# Designing a nanobody against a helix-turn-helix regulator

The target was a helix-turn-helix transcriptional regulator from Bacillota, possibly a single domain of the protein.

Target sequence: MALSDEIILIRKKGYCTQVEFAERIGVSFSTVNRWETGKMSPNVSTMKRLKAYCDALNIEFGNVEKAWLERESNPDENKENKK

Starting nanobody, numbered sequentially rather than by an antibody scheme: QVQLQESGGGLVQAGGSLRLSCAASGNISRIFWTGWYRQAPGKERELVASILSDGDTDYADSVKGRFTISRDNAKNTVYLQMNSLKPEDTAVYYCAAPAAVPRGRGGSTYVPYLYWGQGTQVTVSS

Predicted starting complex, target first:
């Protein structure tokens, strides 16, 4: 599964809209939208927030983490972002 | 249940400073970060600063370098030090903390619930 799909899945497992998810993660709505449309990848800081969300809710983080790490194996993707 | 109590708001001249406090009580064990939102009249609520349990912090671009979030774990209190205040900082400031709460019986499924304080007014006059 693509990273964007994995992020949508963890949001839906917490029963959140994008606005609610942004609030629970502590990022902007536009950040969540860009993650879920594949226009941006989380940086390390926001991955920590996603992990904290998953750990607190007993959601498996491994698939999101695997997809995030594998984005480097696709040389056509240029998904550097600022914090 | 979690209860959040803000204090420290008020009226200050531009260029001045205020320190907001947010004391947390109740079932605080599953809070995974605490932060400050603000909402000016007619504007959308925005997150201005947050702090994770490990101490990692984040700030909106509009407040970077002027606002500092910190935590005193012994008091279960998060602070927002606001320096170099501008009229544009005028808003109601809300403390917020998301926590995992059980979705239903069984206790293995959780949902995130966002707890809010009552808000404290900050007014910056020119």
């Amino acid at each position: 599964m693509a990273l964007s799909d994995e992020i949508i899945l963890i949001r839906k497992k917490g029963y959140c809209t994008q606005v609610e998810f942004a609030e629970r993660i502590g990022v902007s709505f536009s950040t969540v939208n860009r993650w879920e449309t594949g226009k941006m990848s989380p940086n390390v800081s926001t991955m920590k927030r996603l992990k904290a969300y998953c750990d607190a809710l007993n959601i498996e983080f491994g698939n999101v983490e695997k997809a995030w790490l594998e984005r480097e194996s696709n040389p056509d993707e240029n998904k550097e972002n600022k914090k | 249940q979690v209860q959040l109590q803000e204090s420290g708001g008020g009226l200050v001249q531009a260029g001045g400073s205020l320190r907001l406090s947010c004391a947390a009580s109740g079932n605080i064990s599953r809070i995974f970060w605490t932060g400050w939102y603000r909402q000016a009249p007619g504007k959308e609520r925005e997150l201005v600063a947050s702090i994770l349990s490990d101490g990692d912090t984040d700030y909106a671009d509009s407040v970077k370098g002027r606002f500092t979030i910190s935590r005193d774990n012994a008091k279960n209190t998060v602070y927002l030090q606001m320096n170099s205040l501008k009229p544009e900082d005028t808003a109601v400031y809300y403390c917020a903390a998301p926590a995992a709460v059980p979705r239903g019986r069984g206790g293995s499924t959780y949902v995130p619930y966002l707890y809010w304080g009552q808000g404290t007014q900050v007014t910056v006059s020119s």

All structures and effects on binding described here were predicted by computer, not measured at the bench.

## 1. L52W

L52W was strongly disfavored by the calculation, and the starting design remained the baseline. In the binder's CDR2, Leu52 had rested against target Lys48 and Arg49. With tryptophan there, the model could not place the nanobody reliably. The large double ring may have been too much to fit beside those long side chains.

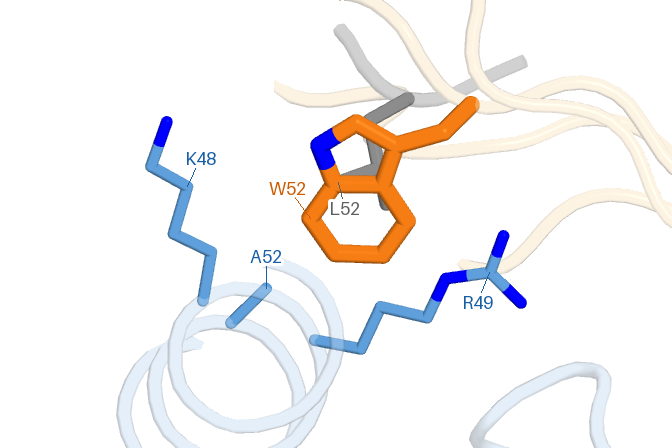
L52W near target Lys48, Arg49 and Ala52, with the old side chain gray, the new one orange and target residues blue. Here and below, any dashes link polar atoms that lie close in one sampled model; only those that persist from model to model count as bonds in the text.

## 2. F32L + Y110F

The calculation strongly disfavored F32L + Y110F. Phe32 in CDR1 had covered target Ala52, Tyr53 and Ala56, while Tyr110 in CDR3 lay against target Leu57. One mutation replaced a ring with a smaller aliphatic group and the other removed a hydroxyl. No dependable complex emerged, and either change could have been responsible.

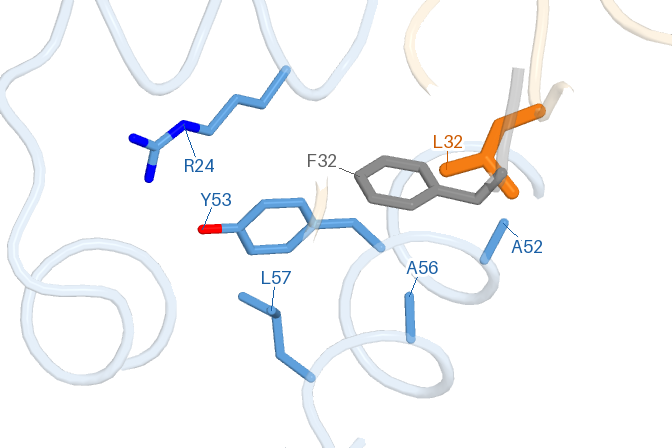
F32L beside target Ala52, Tyr53, Ala56 and Leu57.

## 3. Y113T

Y113T was favored by the calculation and became the baseline. Tyr113 in CDR3 had only grazed target Arg24, and threonine kept no consistent contact with the target. Binder Phe32, however, now reached that arginine. Removing a bulky, little-used ring may have let the neighboring residues settle better.

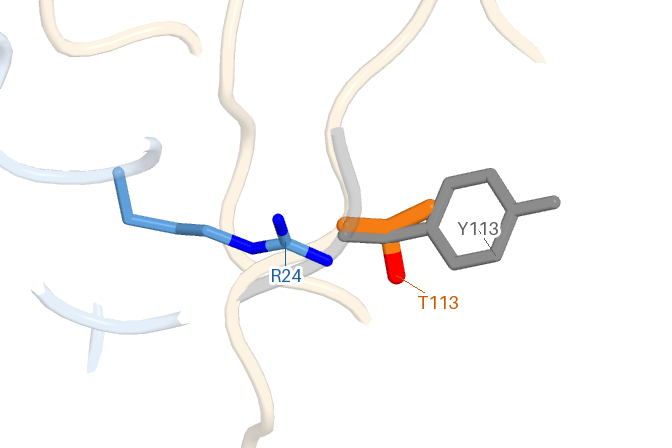
Y113T near target Arg24.

## 4. P112S

P112S was heavily disfavored. Pro112 in CDR3 had nestled among target Gly14, Cys16, Arg24, Tyr53 and Leu57, with its backbone hydrogen-bonded to Arg24. Serine held none of these contacts steadily, and binder Arg103 and Val111 left target Tyr15. A salt bridge appeared between binder Arg45 and target Glu23, but proline's compact, nonpolar ring seems to have mattered more.

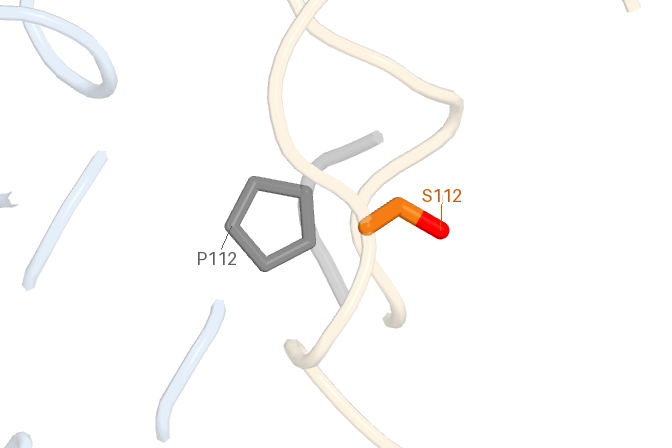
P112S, with the old binder laid onto the new pose and no target residue close enough to draw.

## 5. S50E

With S50E, the variant was strongly disfavored. Ser50 in CDR2 had formed a hydrogen bond with target Arg49. Glutamate could in principle pair with that arginine, yet the predicted docking became unreliable. A complementary charge also needs room, and the longer side chain may have lacked it.

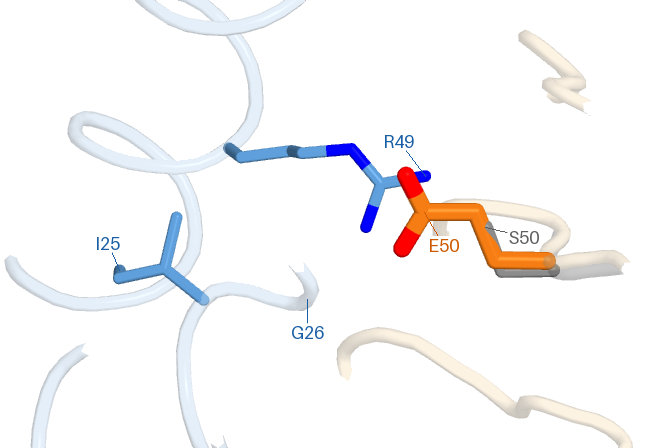
S50E, laid onto the earlier design's pose, near target Ile25, Gly26 and Arg49.

## 6. D54E + P98L

D54E + P98L was also strongly disfavored by the calculation. Asp54 in CDR2 had been at the fringe of target Lys48, and Pro98 in CDR3 had leaned on target Arg24. The variant had no well-defined binding mode. Losing proline's restraint on the loop is a plausible cause, but the longer acid cannot be excluded.

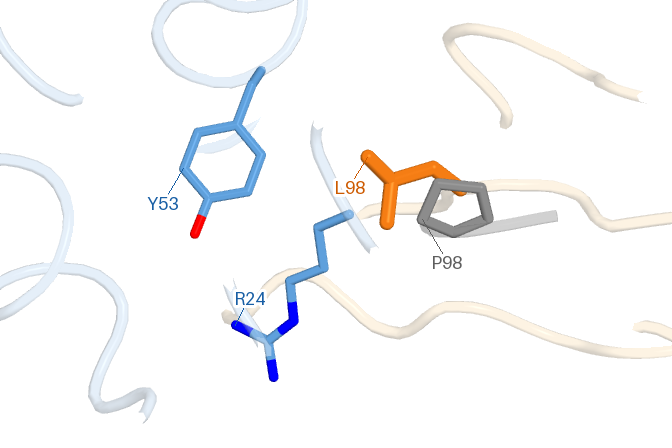
P98L near target Arg24 and Tyr53.

## 7. W33P

The calculation disfavored W33P by a wide margin. Trp33 in CDR1 had spread over target Arg24, Ile25 and Gly26 and formed a hydrogen bond to the backbone of Arg24. Proline offers neither a broad surface nor a hydrogen-bond donor, and it constrains the loop. Any of these differences could explain why the model no longer found a convincing complex.

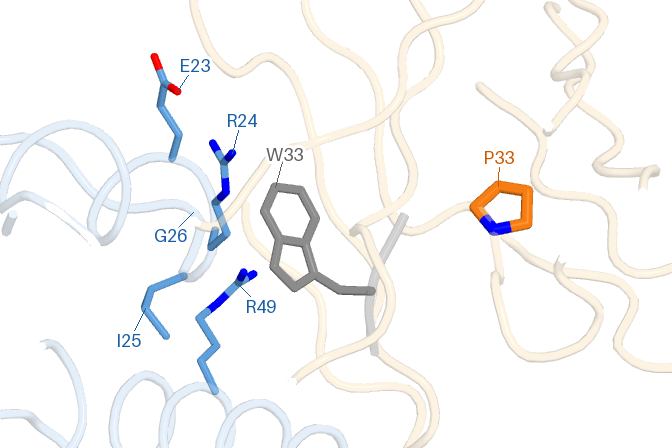
W33P, laid onto the earlier design's pose, near target Arg24, Ile25 and Gly26.

## 8. F32M + L52I

F32M + L52I was strongly disfavored. Binder Phe32 had contacted target Arg24, Ala52, Tyr53 and Ala56, and binder Leu52 had met target Lys48 and Arg49. Both replacements were hydrophobic, yet the nanobody's placement became uncertain. Side-chain shape presumably mattered, although this pair could not show at which position.

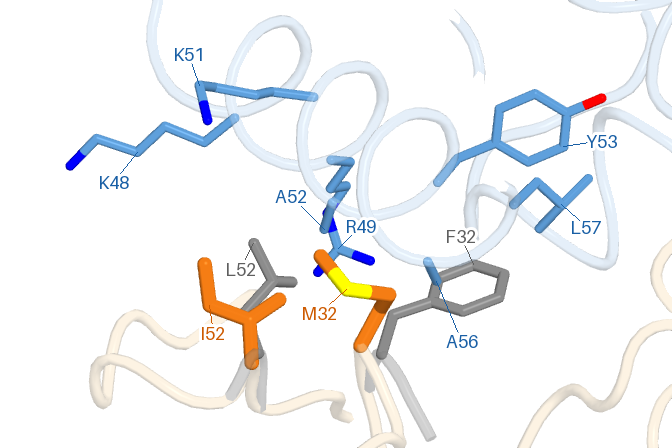
F32M + L52I, laid onto the earlier design's pose, near target Lys48, Arg49, Ala52, Tyr53 and Ala56.

## 9. L114M

The calculation favored L114M, which joined Y113T in the baseline. Leu114 in CDR3 had only brushed target Glu23 and Arg24, whereas methionine made fuller contact with both. Its flexible, unbranched chain probably fitted along the hydrocarbon portions of these charged residues. The gain came despite binder Phe32 losing contact with Arg24.

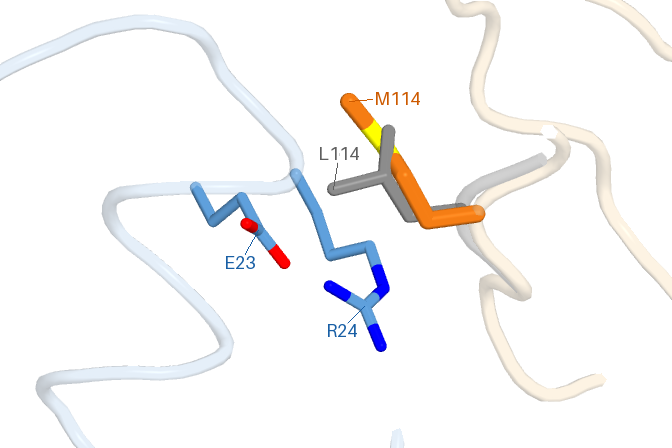
L114M beside target Glu23 and Arg24.

## 10. F32I + L52F

F32I + L52F was favored, and both mutations entered the baseline. Binder Ile32 kept target Tyr53 and Ala56 but gave up Ala52. Binder Phe52 retained target Arg49 and exchanged Lys48 for Gly26, where the lack of a side chain can let a ring approach closely.

The surrounding interface changed too. Binder Trp33 gained a hydrogen bond to the backbone of target Glu23, framework Tyr37 also bonded to Glu23, and binder Asp56 formed a salt bridge with target Arg49. Meanwhile, Trp33 lost its packing against target Arg24 and Ile25, and framework Leu47 left Gly26. The new polar contacts may have helped, but neither mutation could be credited alone.

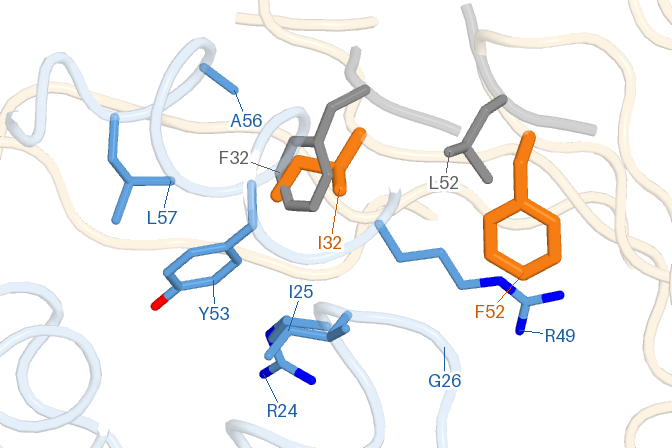
F32I + L52F near target Gly26, Arg49, Tyr53 and Ala56.

## 11. P112L

P112L was strongly disfavored by the calculation. Leucine preserved the backbone hydrogen bond to target Arg24 and contacted target Arg24, Tyr53, Ala56 and Leu57, but it lost Gly14 and Cys16. The nanobody shifted, restoring earlier packing by its Trp33 and Leu47 while its Arg30 lost hydrogen bonds to target Ala56 and Asn58 and its Ile32 left Tyr53. Together with the serine result, this suggested that the site needed proline's shape and rigidity, beyond simple hydrophobicity.

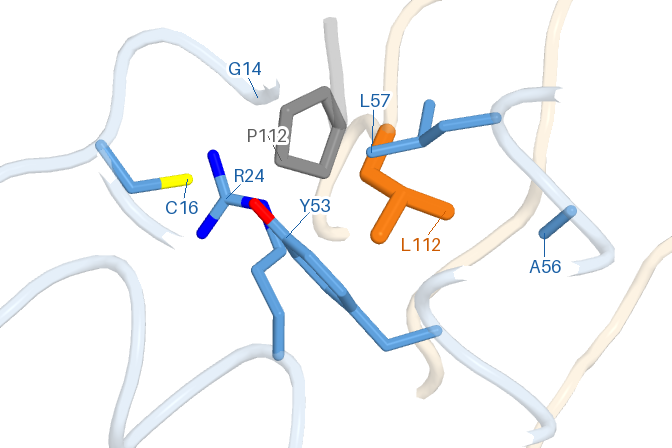
P112L among target Gly14, Cys16, Arg24, Tyr53, Ala56 and Leu57.

## 12. D54Q + D58S

The calculation strongly disfavored D54Q + D58S. In CDR2, Asp54 had made marginal contact with target Lys48, and Asp58 had formed a salt bridge with target Arg49. The model gave no trustworthy arrangement for the variant. Removing two negative charges opposite a basic patch was a likely cause, though their contributions were not separated.

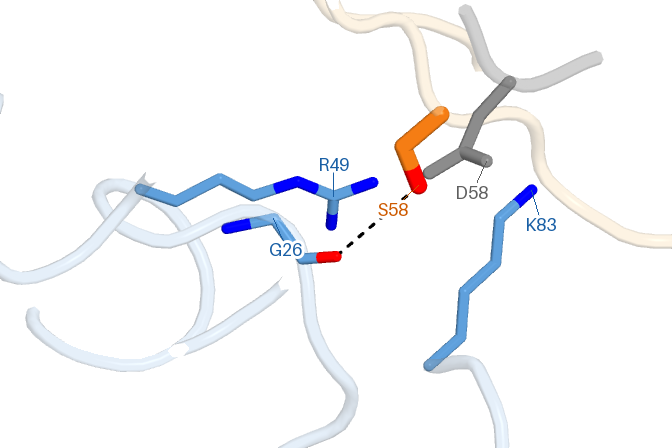
D58S near target Gly26, Arg49 and Lys83.

## 13. I32T

I32T was heavily disfavored. Binder Ile32 had sat against target Tyr53 and Ala56, whereas threonine found no lasting partner. The nanobody moved, losing the Arg30 hydrogen bonds and the bond from its Trp33 to target Glu23. Contacts gained by binder Trp33, Arg45 and Leu47 did not compensate. Threonine branches like isoleucine but is smaller and polar, so this patch probably needed more nonpolar surface.

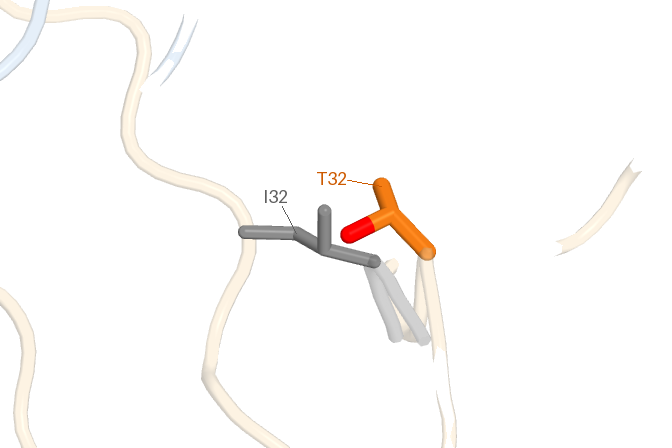
I32T, with the old binder laid onto the new pose and no target residue near enough to show.

## 14. M114F

M114F was disfavored by a large margin. Like methionine, phenylalanine lay against target Glu23 and Arg24. Elsewhere, hydrogen bonds disappeared between binder Tyr37 and target Glu23 and between binder Arg103 and target Tyr15. The rigid ring may have fitted less well than a flexible chain, but the contacts did not clearly account for so large a decline.

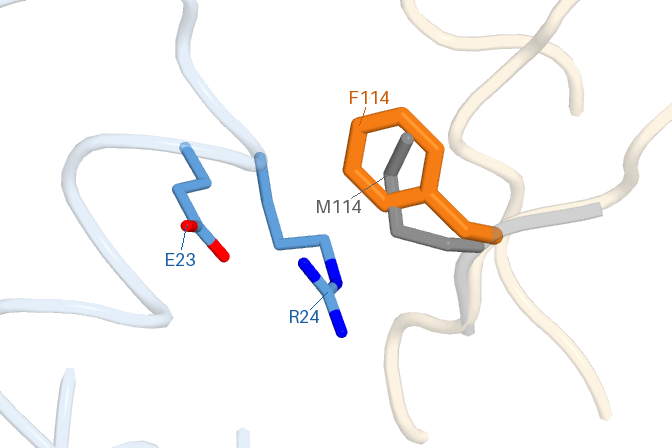
M114F beside target Glu23 and Arg24.

## 15. V111I

The calculation was essentially indifferent to V111I, so the baseline kept valine. Either residue at this CDR3 position contacted target Tyr15, suggesting room for an extra carbon but little reward for it. Binder Asp56 and Asp58 gained salt bridges to the target's terminal Lys83, while binder Arg103 lost its hydrogen bond to Tyr15.

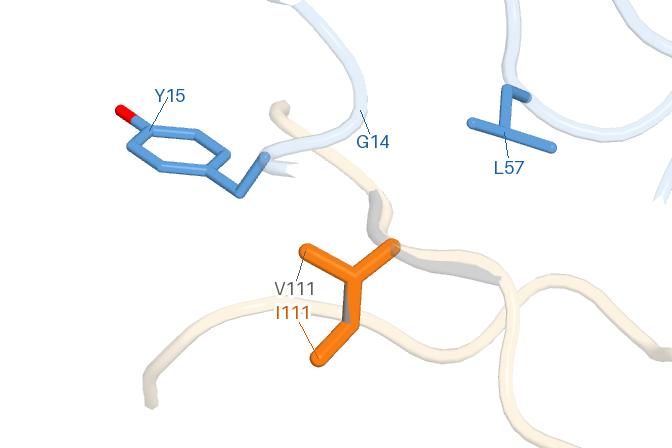
V111I near target Gly14, Tyr15 and Leu57.

## 16. F52I

F52I was neither favored nor disfavored, and phenylalanine stayed. Isoleucine met target Lys48 and Arg49 instead of Gly26 and Arg49. Binder Ile32 gained contact with target Ala52, and binder Trp33 regained target Arg24 and Ile25. In exchange, the Tyr37 hydrogen bond and the salt bridges from binder Asp56 and Asp58 to Arg49 were lost.

Added packing apparently balanced the lost polar contacts. Since Ile52 was tolerated here, the outcome of variant 8 may have reflected Met32 or the different background.

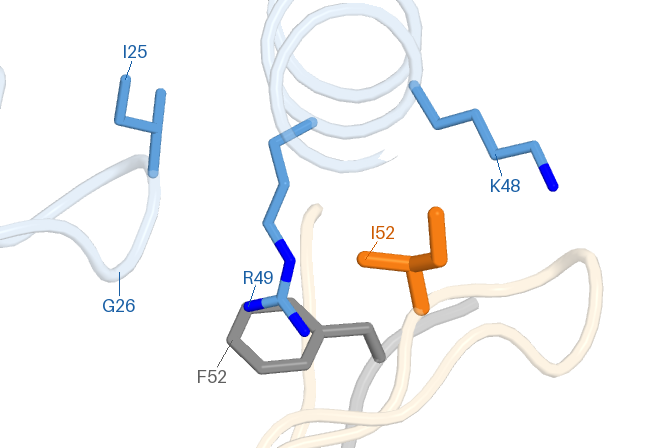
F52I near target Gly26, Lys48 and Arg49.

## 17. D58S + Y110L

D58S + Y110L was strongly disfavored by the calculation. Binder Ser58 only skimmed target Arg49, where aspartate had formed a salt bridge, while binder Leu110 kept tyrosine's contacts with target Leu57 and Asn58. Binder Phe52 gained target Ile25, but the hydrogen bonds from binder Tyr37 and Arg103 were lost. The missing charge was a plausible cause, though variant 16 had tolerated losing that bridge and neither mutation was tested alone.

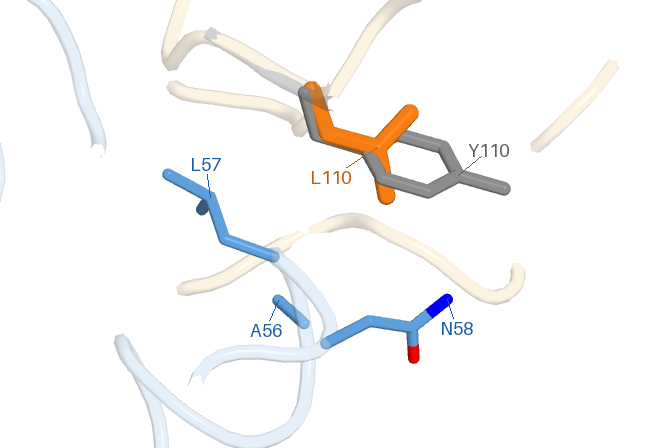
Y110L beside target Ala56, Leu57 and Asn58.

## 18. R30H

The calculation strongly disfavored R30H. Arg30 in CDR1 had formed hydrogen bonds to target Asn58 and to the backbone of target Ala56, at the end of a helix. Histidine, probably too short to do the same, made only glancing contact with Ala56. Binder Trp33 and Tyr37 also lost their bonds to target Glu23, and binder Phe52 left Gly26.

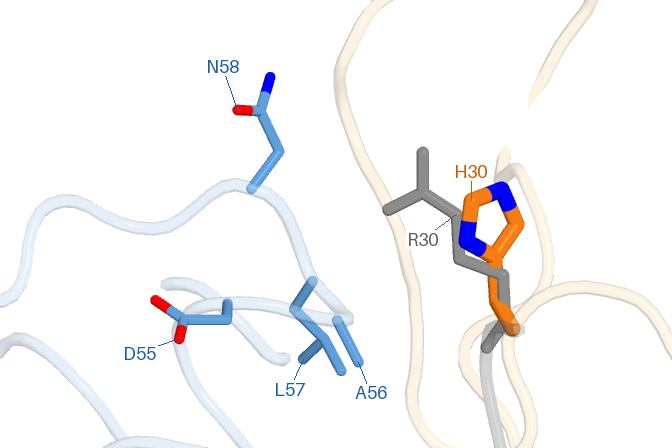
R30H near target Asp55, Ala56, Leu57 and Asn58.

## 19. R103I

R103I came out about even in the calculation and was not adopted. Arg103 in CDR3 had both lain against target Tyr15 and hydrogen-bonded to it. Isoleucine kept only the nonpolar contact, which suggested that the charge and hydrogen bond added little.

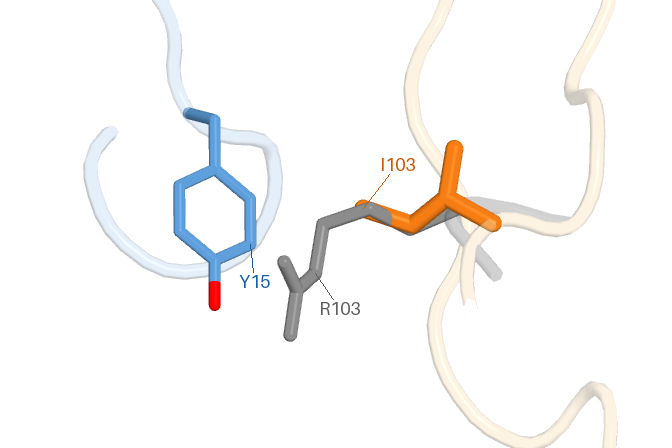
R103I beside target Tyr15.

## The final design and what the target wants

The best design carried F32I + L52F + Y113T + L114M. The calculation strongly favored it over the starting nanobody and predicted its interface with confidence.

Final sequence: QVQLQESGGGLVQAGGSLRLSCAASGNISRIIWTGWYRQAPGKERELVASIFSDGDTDYADSVKGRFTISRDNAKNTVYLQMNSLKPEDTAVYYCAAPAAVPRGRGGSTYVPTMYWGQGTQVTVSS

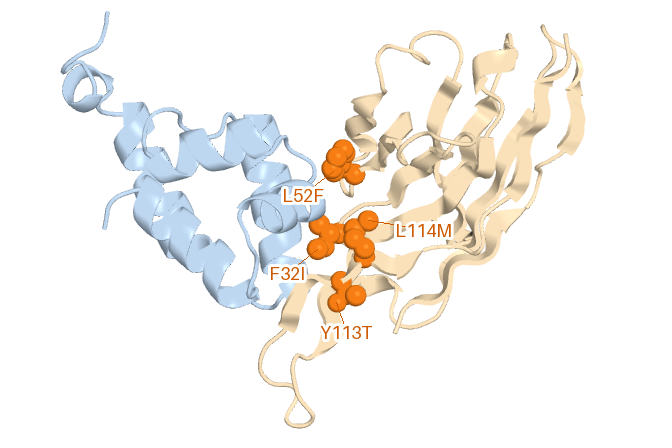
The final complex, with the target pale blue, the binder pale orange and side chains that differ from the start shown as orange spheres.

The predictions favor a binder with Pro112 seated among target Gly14, Cys16, Arg24, Tyr53 and Leu57. They favor a nonpolar residue such as Ile32 against target Tyr53 and Ala56, with the long hydrogen-bond donor Arg30 reaching target Ala56 and Asn58. Along target Glu23 to Gly26, they favor Trp33 for its broad surface and hydrogen bonds, and flexible Met114. At binder position 113, small threonine is preferred to tyrosine.

Opposite target Arg49, the predictions favor a small Ser50 and either phenylalanine or isoleucine at binder position 52. Binder Asp54, Asp58, Pro98 and Tyr110 are sensible to retain, although they were changed only in pairs. Binder positions 103 and 111 appear more forgiving, since each accepted isoleucine against target Tyr15.

The changes to avoid, according to the predictions, are serine or leucine at binder position 112, histidine at 30, threonine at 32, proline at 33, glutamate at 50, tryptophan at 52 and phenylalanine at 114. Across this surface, the predictions favor a close fit over added bulk or charge.